# Editing a minibinder against a four helix bundle protein

The target is a four helix bundle protein from Bacteroidota.

Target sequence: MRNFKELKIWQKGFQIAINCFRITETFPQQEKFGLALQINKSGVSIPSNIAEGSSRSSDKDYNRFIEIALGSSFELETQLLIAREVKYGNQELIGNTLAILTEEEKMITAFRETLTTAEKPQAKS

Starting binder sequence: MKLTVEELQRLAREAAGSEEKMEELMLILGEQKPETIREFRDVMAARAKEGDEPAEAFFRYLR

Co-folded model of the target and the binder:
């Protein structure tokens, strides 16, 4: 099993989470516990769930966390689109982060659908 | 872009030994219908059991 830090879906998720903090640091103060908090939680959730899933011994448990990461990515996409629409945060960084997030969603989807052990002849689980 | 399982297998063969091309393959796979992705997985798993190096490399990339 690979170190989770070597997984591209984790690395992209990590960068997305960092970008989220940079985006939200310039939000209006009234959003500190509102949209800014929501964005930061969703952003951190993506790499956190990938890392936790990688520790699980069964493919089913692993995929459960991958599904949570994918759900968090869609939630974050919605939140960033809202932030862009209301002109909160650095608009260029939001755009760049949305592009990375789209790639992340595609890669997580591919990972989820291909995540199966197939190294030896044995009954399908 | 929408590809056939045969085209996806060709891309996987080209991606063996290249992390950059493997990342591109994963992005392309993420654009396919779930049933196409699963069929690709099943074909690659069968090839890996037969000792096909590109198929083995694909699953090593995931794990």
């Amino acid at each position: 099993m690979r170190n989770f830090k070597e997984l591209k879906i984790w690395q992209k998720g990590f960068q997305i989470a960092i970008n989220c903090f940079r985006i939200t640091e310039t939000f209006p103060q009234q959003e500190k516990f509102g949209l800014a908090l929501q964005i930061n939680k969703s952003g951190v959730s993506i790499p956190s769930n990938i890392a936790e899933g990688s520790s699980r011994s069964s493919d089913k448990d692993y995929n459960r966390f991958i599904e949570i990461a994918l759900g968090s990515s869609f939630e974050l996409e919605t939140q960033l689109l809202i932030a862009r629409e209301v002109k909160y945060g650095n608009q260029e960084l939001i755009g760049n982060t949305l592009a990375i997030l789209t790639e992340e969603e595609k890669m997580i989807t591919a990972f989820r659908e291909t995540l199966t052990t197939a190294e030896k002849p044995q009954a399908k689980s | 872009m929408k590809l056939t399982v045969e085209e996806l297998q060709r891309l996987a063969r080209e991606a063996a030994g290249s992390e950059e091309k493997m990342e591109e393959l994963m992005l392309i796979l993420g654009e396919q219908k779930p049933e196409t992705i699963r069929e690709f997985r099943d074909v690659m798993a069968a090839r890996a059991k037969e000792g096909d190096e590109p198929a083995e490399a694909f699953f090593r990339y995931l794990r």

All structures and outcomes here are computed predictions, and none has been tested by experiment.

## Trial 1: F59H+Y61M

In binder helix 4, Phe59 grazes target Thr114, and the backbone of Tyr61 hydrogen-bonds to target Arg2. What does F59H+Y61M do?

The pair is predicted to be damaging, so the starting design remains the parent, the best design so far. Met61 keeps the backbone bond, but His59 has no steady contact, and binder Glu19 loses its salt bridge with Arg2. Either edit could be responsible.

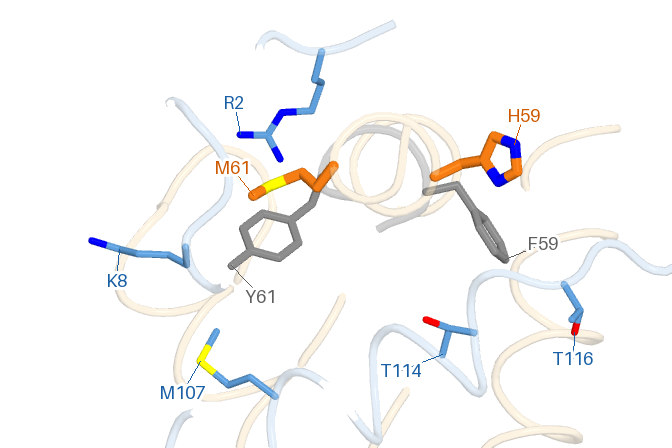
Y61M and F59H near target Arg2, Lys8, Met107 and Thr114, with old side chains gray, new ones orange and target residues blue. The close-ups each come from a single predicted structure, whose polar contacts are dashed; the text counts only contacts that most of the models share.

## Trial 2: G30A

Gly30, in binder helix 2, lightly touches target Lys106, Thr109 and Ala110. How does the methyl group added by G30A affect the design?

It is expected to reduce affinity sharply, and the model can no longer place the binder with confidence. Glycine probably lets the helix lie so close to the target that even a methyl group is in the way.

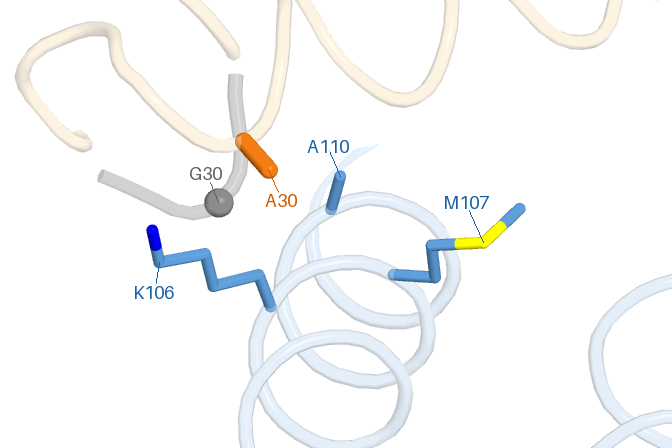
G30A beside target Lys106, Met107 and Ala110.

## Trial 3: G30M

G30M puts a long, flexible side chain on the same spot, facing target Lys106, Thr109 and Ala110. How does it compare with the parent's glycine?

The variant is a far poorer predicted binder, with no reliable binding arrangement. Methionine can bend around obstacles, but its first side-chain carbon sits where alanine's does, so it probably meets the same obstruction.

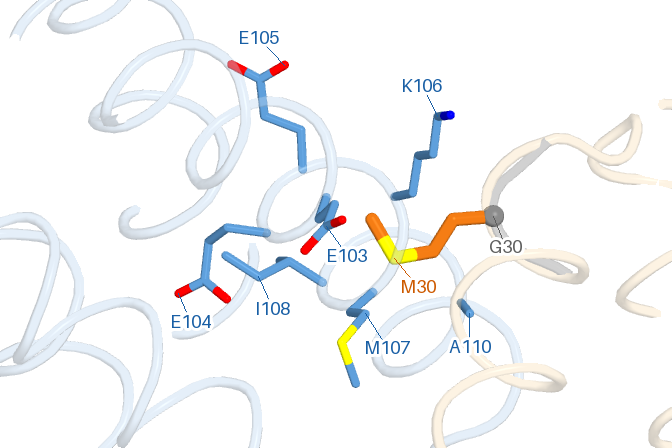
G30M laid onto the parent's pose, near target Glu103, Lys106, Met107 and Ala110.

## Trial 4: R41L+Y61E

Arg41, in binder helix 3, hydrogen-bonds to the backbone of target Glu113 and packs against Thr114. Binder Tyr61 makes its backbone bond to target Arg2. What follows from R41L+Y61E?

The edits are predicted to be damaging, and the parent stays. The binder docks differently, with Leu41 against target Phe14 and Glu61 brushing target Lys41. Leucine cannot supply arginine's hydrogen bond, which may help fix the original orientation, although Y61E could also drive the shift.

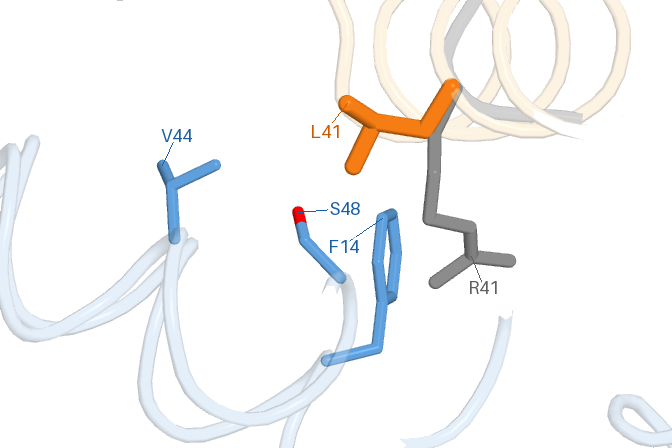
R41L near target Phe14, Val44 and Ser48, with the parent laid onto the variant's pose.

## Trial 5: E23I

Glu23, in binder helix 2, forms a salt bridge with target Lys12 and rests on Met107. What happens when E23I makes it hydrophobic?

The edit is predicted to be tolerated, with no clear gain, so it is not kept. Ile23 packs against target Lys8 and Met107. Either the salt bridge is worth little, or contact with the lysine's hydrocarbon stem makes up for it.

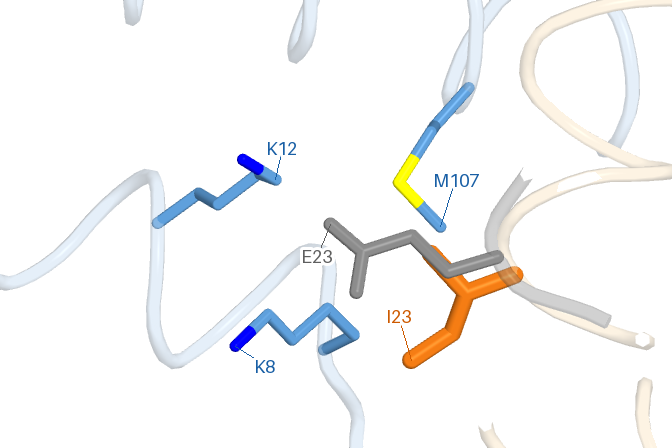
E23I among target Lys8, Lys12 and Met107.

## Trial 6: G30S

G30S offers a small polar side chain where binder Gly30 skims target Lys106, Thr109 and Ala110. How does serine fare?

A large drop in affinity is expected, and the binder's placement is again uncertain. Small nonpolar, long nonpolar and small polar residues now give the same result, which points to a lack of room or a need for glycine's backbone freedom.

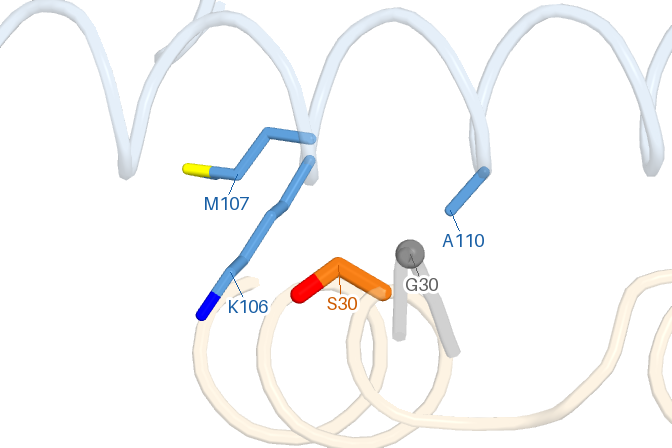
G30S beside target Lys106, Met107 and Ala110.

## Trial 7: I37M+L62Y

Ile37, in binder helix 3, leans on target Glu113, while Leu62, in helix 4, packs against target Phe111 and Thr114. What is the effect of I37M+L62Y?

Predicted binding is about unchanged, and the parent stays. Met37 still meets Glu113. The new tyrosine packs against Phe111 and Leu115, and its backbone hydrogen-bonds to the target's own Tyr62, which binder Arg63 now also touches. There seems to be room for a ring at binder position 62, though the added contacts bring the pair no net gain.

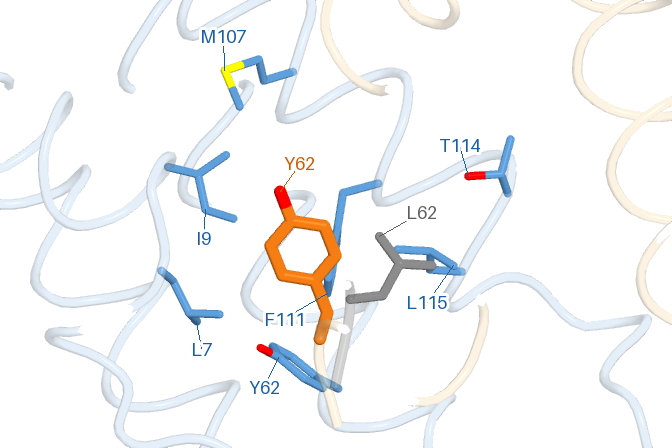
L62Y near target Tyr62, Phe111, Thr114 and Leu115.

## Trial 8: L27N+A45G

Leu27, in binder helix 2, lies across target Glu103, Lys106 and Met107. Ala45, in helix 3, just reaches target Ala118. How does L27N+A45G compare with the parent?

It is a poorer predicted binder and is set aside. Asn27 only brushes the residues that leucine covered, and Gly45 has no lasting contact. A polar amide is probably a poor partner for Met107, but glycine may also loosen helix 3, and the trial cannot separate these effects.

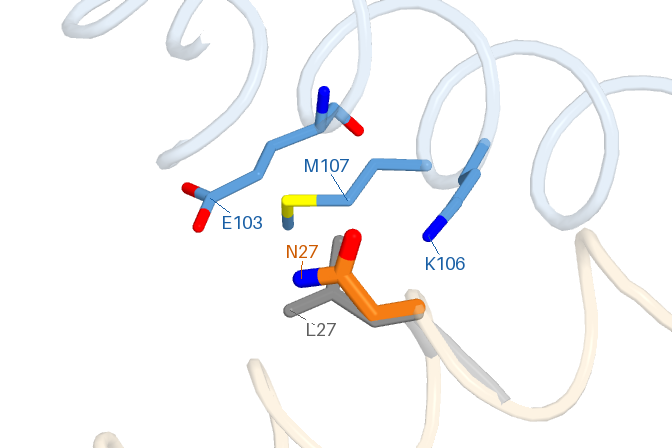
L27N facing target Glu103, Lys106 and Met107.

## Trial 9: R41S+F58M

Binder Arg41 and Phe58 both pack against target Thr114, and Arg41 also bonds to the backbone of Glu113. What does R41S+F58M make of this site?

The pair is expected to reduce affinity and is dropped. Ser41 touches target Thr117 but lacks the hydrogen bond, Met58 only grazes Thr114, and binder Met26 loses its packing on target Phe111. Thinner coverage of Thr114 is a plausible cause, with either edit or both contributing.

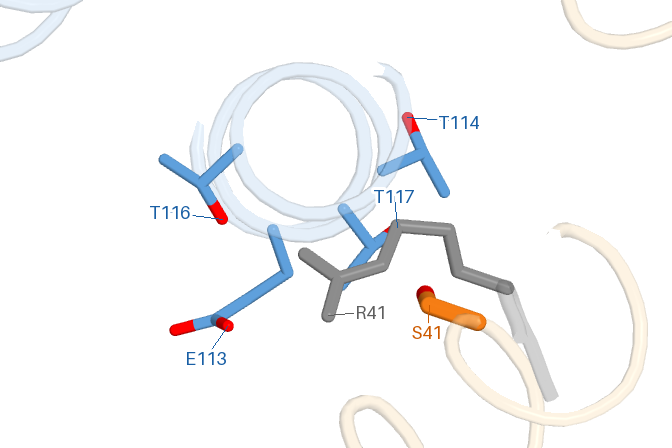
R41S near target Glu113, Thr114, Thr116 and Thr117.

## Trial 10: Y61I

Binder Tyr61 bonds to target Arg2 through its backbone. What changes when Y61I alone swaps the ring for a branched side chain?

The swap is predicted to be tolerated, without displacing the parent. Ile61 makes only faint contact with target Leu7, and both the backbone bond and binder Glu19's salt bridge with Arg2 disappear. These links appear dispensable here, so the loss of that salt bridge is unlikely to explain trial 1 by itself.

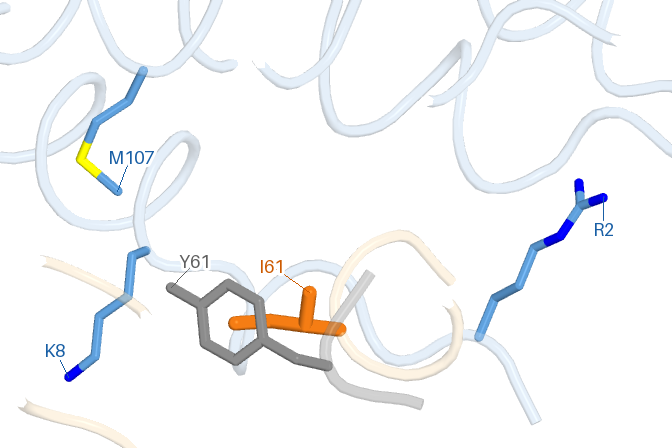
Y61I near target Arg2, Lys8 and Met107.

## Trial 11: E23W

E23W places the largest side chain where binder Glu23 pairs with target Lys12 and touches Met107. How does the interface respond?

The variant is neither a better nor a poorer predicted binder, and the parent stays. Trp23 packs against target Lys8, Lys12 and Met107. Elsewhere, binder Arg41 gains contact with target Thr116 and binder Tyr61 with Phe111, while binder Glu19 loses its salt bridge. Position 23 seems open enough to accept bulk without rewarding it.

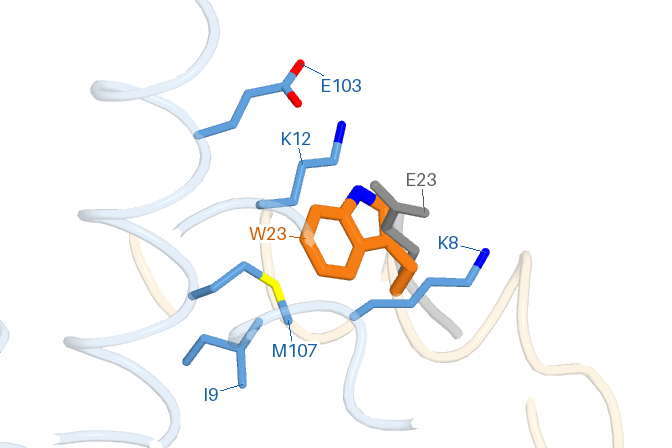
E23W near target Lys8, Lys12 and Met107.

## Trial 12: A45I

Binder Ala45 has only a glancing contact with target Ala118. What does the larger side chain of A45I do?

It is predicted to be tolerated, with no real gain, and is not carried forward. Ile45 finds no steady partner, although binder Tyr61 now packs against target Phe111. The position probably lies at the rim, where extra hydrophobic surface has little to cover.

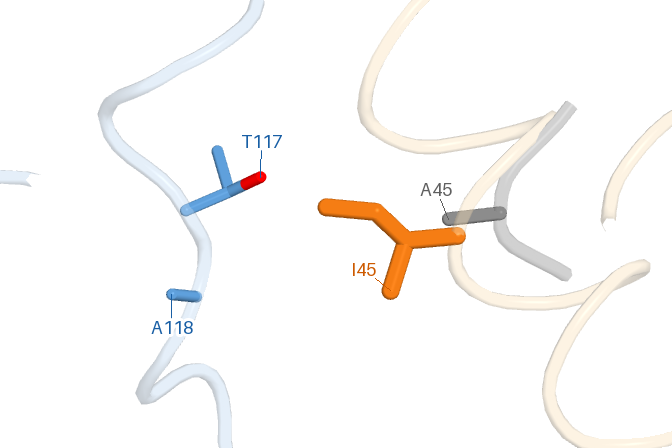
A45I near target Thr117 and Ala118.

## Trial 13: G30H+R63L

Binder Gly30 lies close to target Lys106, Thr109 and Ala110. Arg63, in the loop that ends the binder, makes a backbone-to-backbone hydrogen bond with target Arg2 and a salt bridge with Asp59. What comes of G30H+R63L?

The pair is predicted to be severely damaging, and no dependable pose emerges. Every single edit of Gly30 did the same, so histidine is the likely cause. Little can be learned about Leu63.

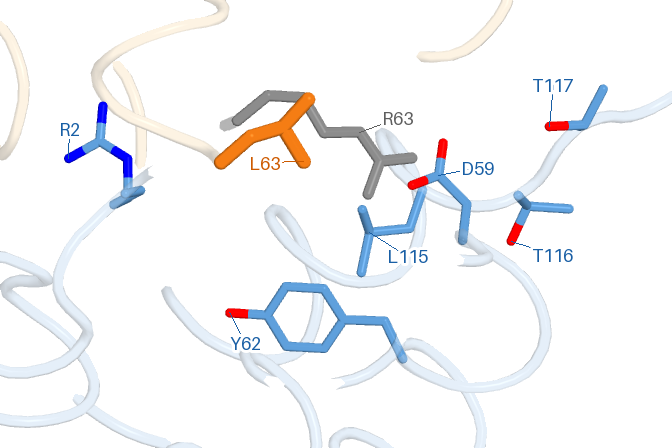
R63L near target Arg2, Asp59 and Tyr62.

## Trial 14: E23S+E31L

In binder helix 2, Glu23 touches target Met107 and pairs with Lys12, while Glu31 both packs against target Lys106 and forms a salt bridge with it. How does E23S+E31L fare?

The variant is a much poorer predicted binder, and the model cannot dock it confidently. Position 23 has already lost its charge without harm, so suspicion falls on E31L, which leaves Lys106 without its acidic partner. Neither edit is tested alone, however.

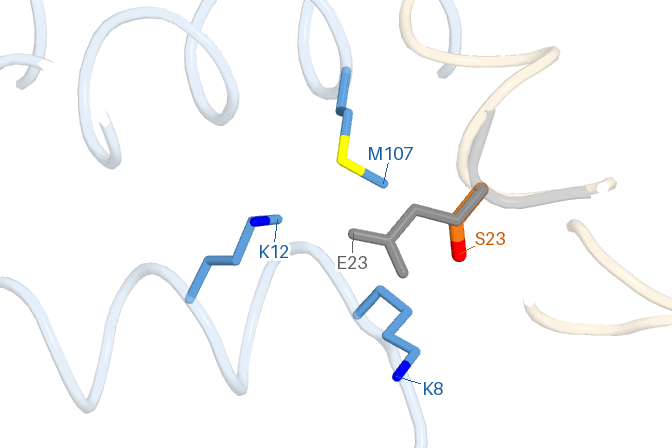
E23S near target Lys8, Lys12 and Met107.

## Trial 15: R60K+R63N

Arg60, in binder helix 4, brushes target Arg2. Binder Arg63 bonds to the backbone of Arg2 and pairs with target Asp59. What does R60K+R63N change?

Affinity is expected to stay about level, and the parent is retained. Lys60 still brushes Arg2, and Asn63 keeps the backbone bond, which needs no particular side chain. The salt bridge with Asp59 is gone, suggesting that it contributes little at this end of the chain.

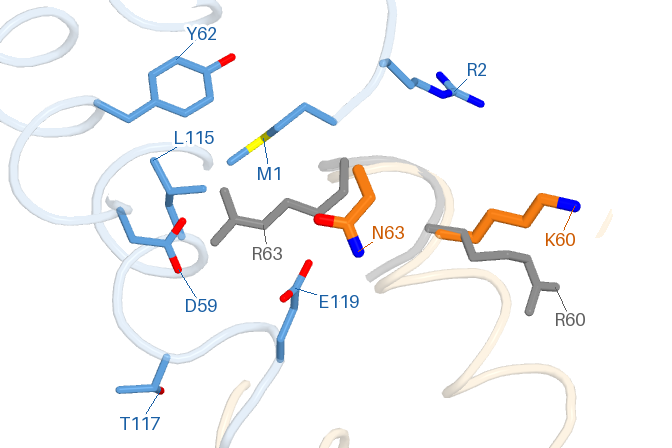
R63N and R60K near target Met1, Arg2, Asp59 and Tyr62.

## Trial 16: L27V+L62H

Binder Leu27 covers target Glu103, Lys106 and Met107, and binder Leu62 sits on target Phe111 and Thr114. What is the result of L27V+L62H?

The pair is predicted to be advantageous and becomes the new parent. Val27 keeps only the hydrophobic contact with Met107. His62 packs against Phe111, Thr114 and Leu115, and hydrogen-bonds to both the side chain and backbone of Thr114. Its own backbone bonds to target Tyr62.

Histidine combines a flat ring with polar nitrogens, which suits a threonine flanked by hydrophobic residues. The tyrosine of trial 7 packed similarly without bonding to Thr114, so these bonds may explain the gain, but valine could share the credit.

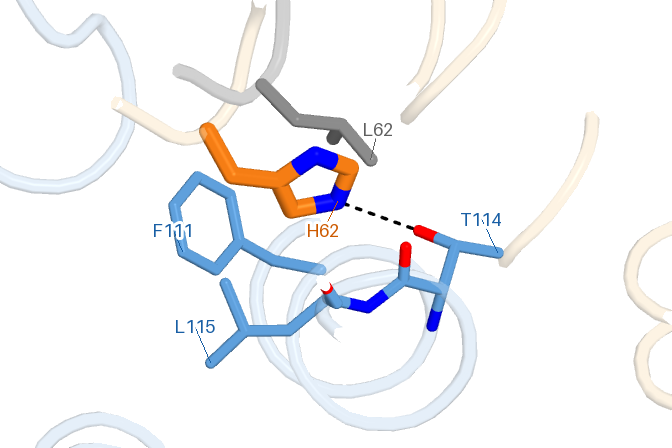
L62H among target Phe111, Thr114 and Leu115.

## Trial 17: E23D

In the new parent, binder Glu23 rests on target Met107 and no longer pairs with Lys12. What happens when E23D shortens it by one carbon?

The edit is expected to enhance affinity, and the parent now carries L27V+L62H+E23D. Asp23 packs against target Lys8 as well as Met107, with no salt bridge. A compact acid may sit well near the lysines, but isoleucine and tryptophan also reached Lys8 without benefit, so the contacts do not fully explain the gain.

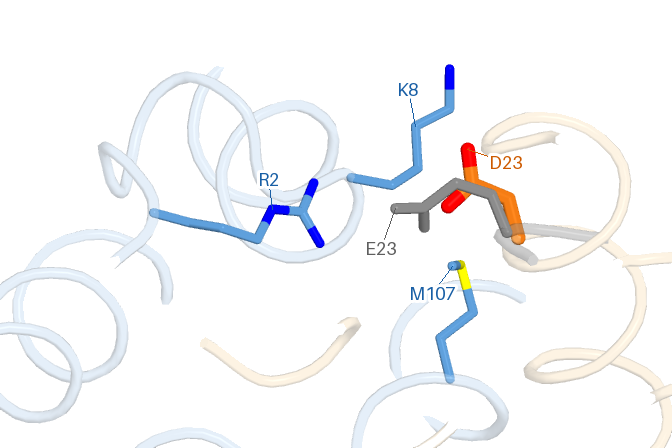
E23D near target Arg2, Lys8 and Met107.

## Trial 18: M26I

Met26, in binder helix 2, packs against target Met107, Ala110 and Phe111. M26I substitutes a hydrophobic residue of similar size. How does it compare?

The edit is predicted to be highly damaging and is discarded. Ile26 only skims those residues and Thr114. Isoleucine branches next to the backbone and probably cannot reach into the patch as the long, flexible methionine does. Shape seems to matter here as well as hydrophobicity.

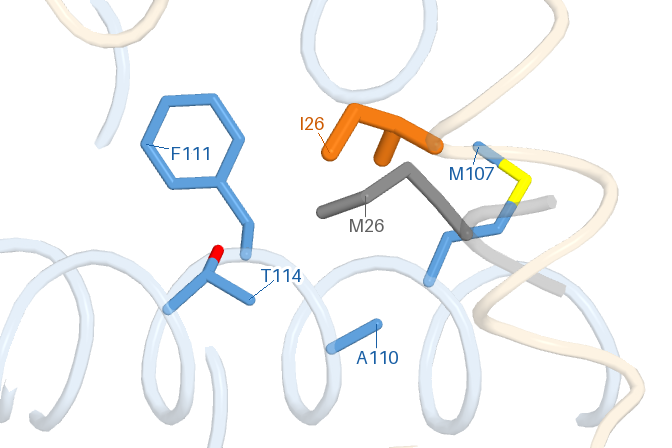
M26I facing target Met107, Ala110, Phe111 and Thr114.

## Trial 19: R38E+R41Y

In the parent's helix 3, Arg38 lightly touches target Glu113, while Arg41 bonds to the backbone of Glu113 and packs against Thr114 and Thr117. What does R38E+R41Y do?

It is expected to reduce affinity, so the parent stays. The binder adopts a different pose: Glu38 pairs with target Lys5 and touches Phe14, while Tyr41 packs against Ser48 and hydrogen-bonds to its side chain and to the backbones of Pro47 and Ser48. Repulsion from Glu113, loss of the Arg41 bond, or both may disfavor the original site.

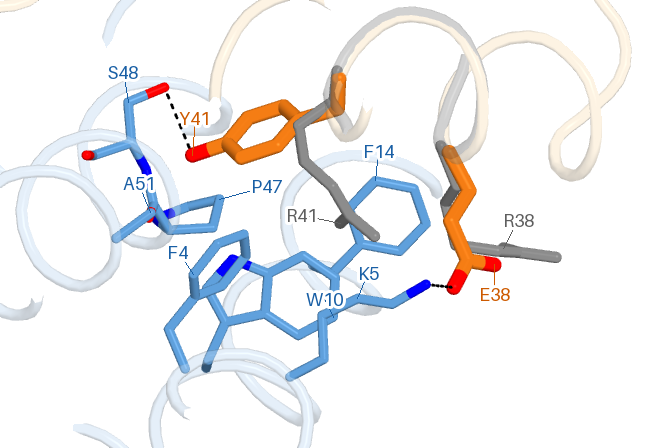
R41Y and R38E near target Lys5, Phe14, Pro47 and Ser48, with the parent laid onto the variant's pose.

## What this target wants from a binder

The best design carries E23D+L27V+L62H. It is a far better predicted binder than the starting design, and its interface is modelled with confidence.

Final binder sequence: MKLTVEELQRLAREAAGSEEKMDELMVILGEQKPETIREFRDVMAARAKEGDEPAEAFFRYHR

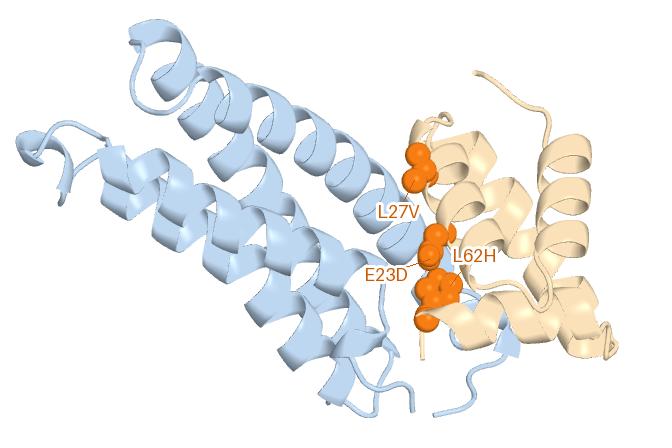
The whole final complex, with the target pale blue, the binder pale orange and the side chains that differ from the start as orange spheres.

The predictions favor a close fit along the target helix running from Lys106 to Leu115. The clearest needs are glycine at binder position 30 and the long, unbranched Met26 against target Met107, Ala110 and Phe111. Beside them, the best design has a small hydrophobic Val27 and a short acidic Asp23, both on Met107.

Around target Thr114, the predictions favor packing combined with hydrogen bonds, supplied by binder His62 and Arg41 with Phe58 alongside. An acid at binder position 31, opposite target Lys106, also looks worth keeping. The evidence for these positions, and for Val27, comes only from paired edits.

Binder positions 45, 60, 61 and 63 accept some changes without predicted gain, and the salt bridges to target Arg2, Lys12 and Asp59 appear optional. The predictions argue against any side chain at position 30, isoleucine at 26 and, less firmly, a polar residue at 27 or removal of Glu31 or Arg41.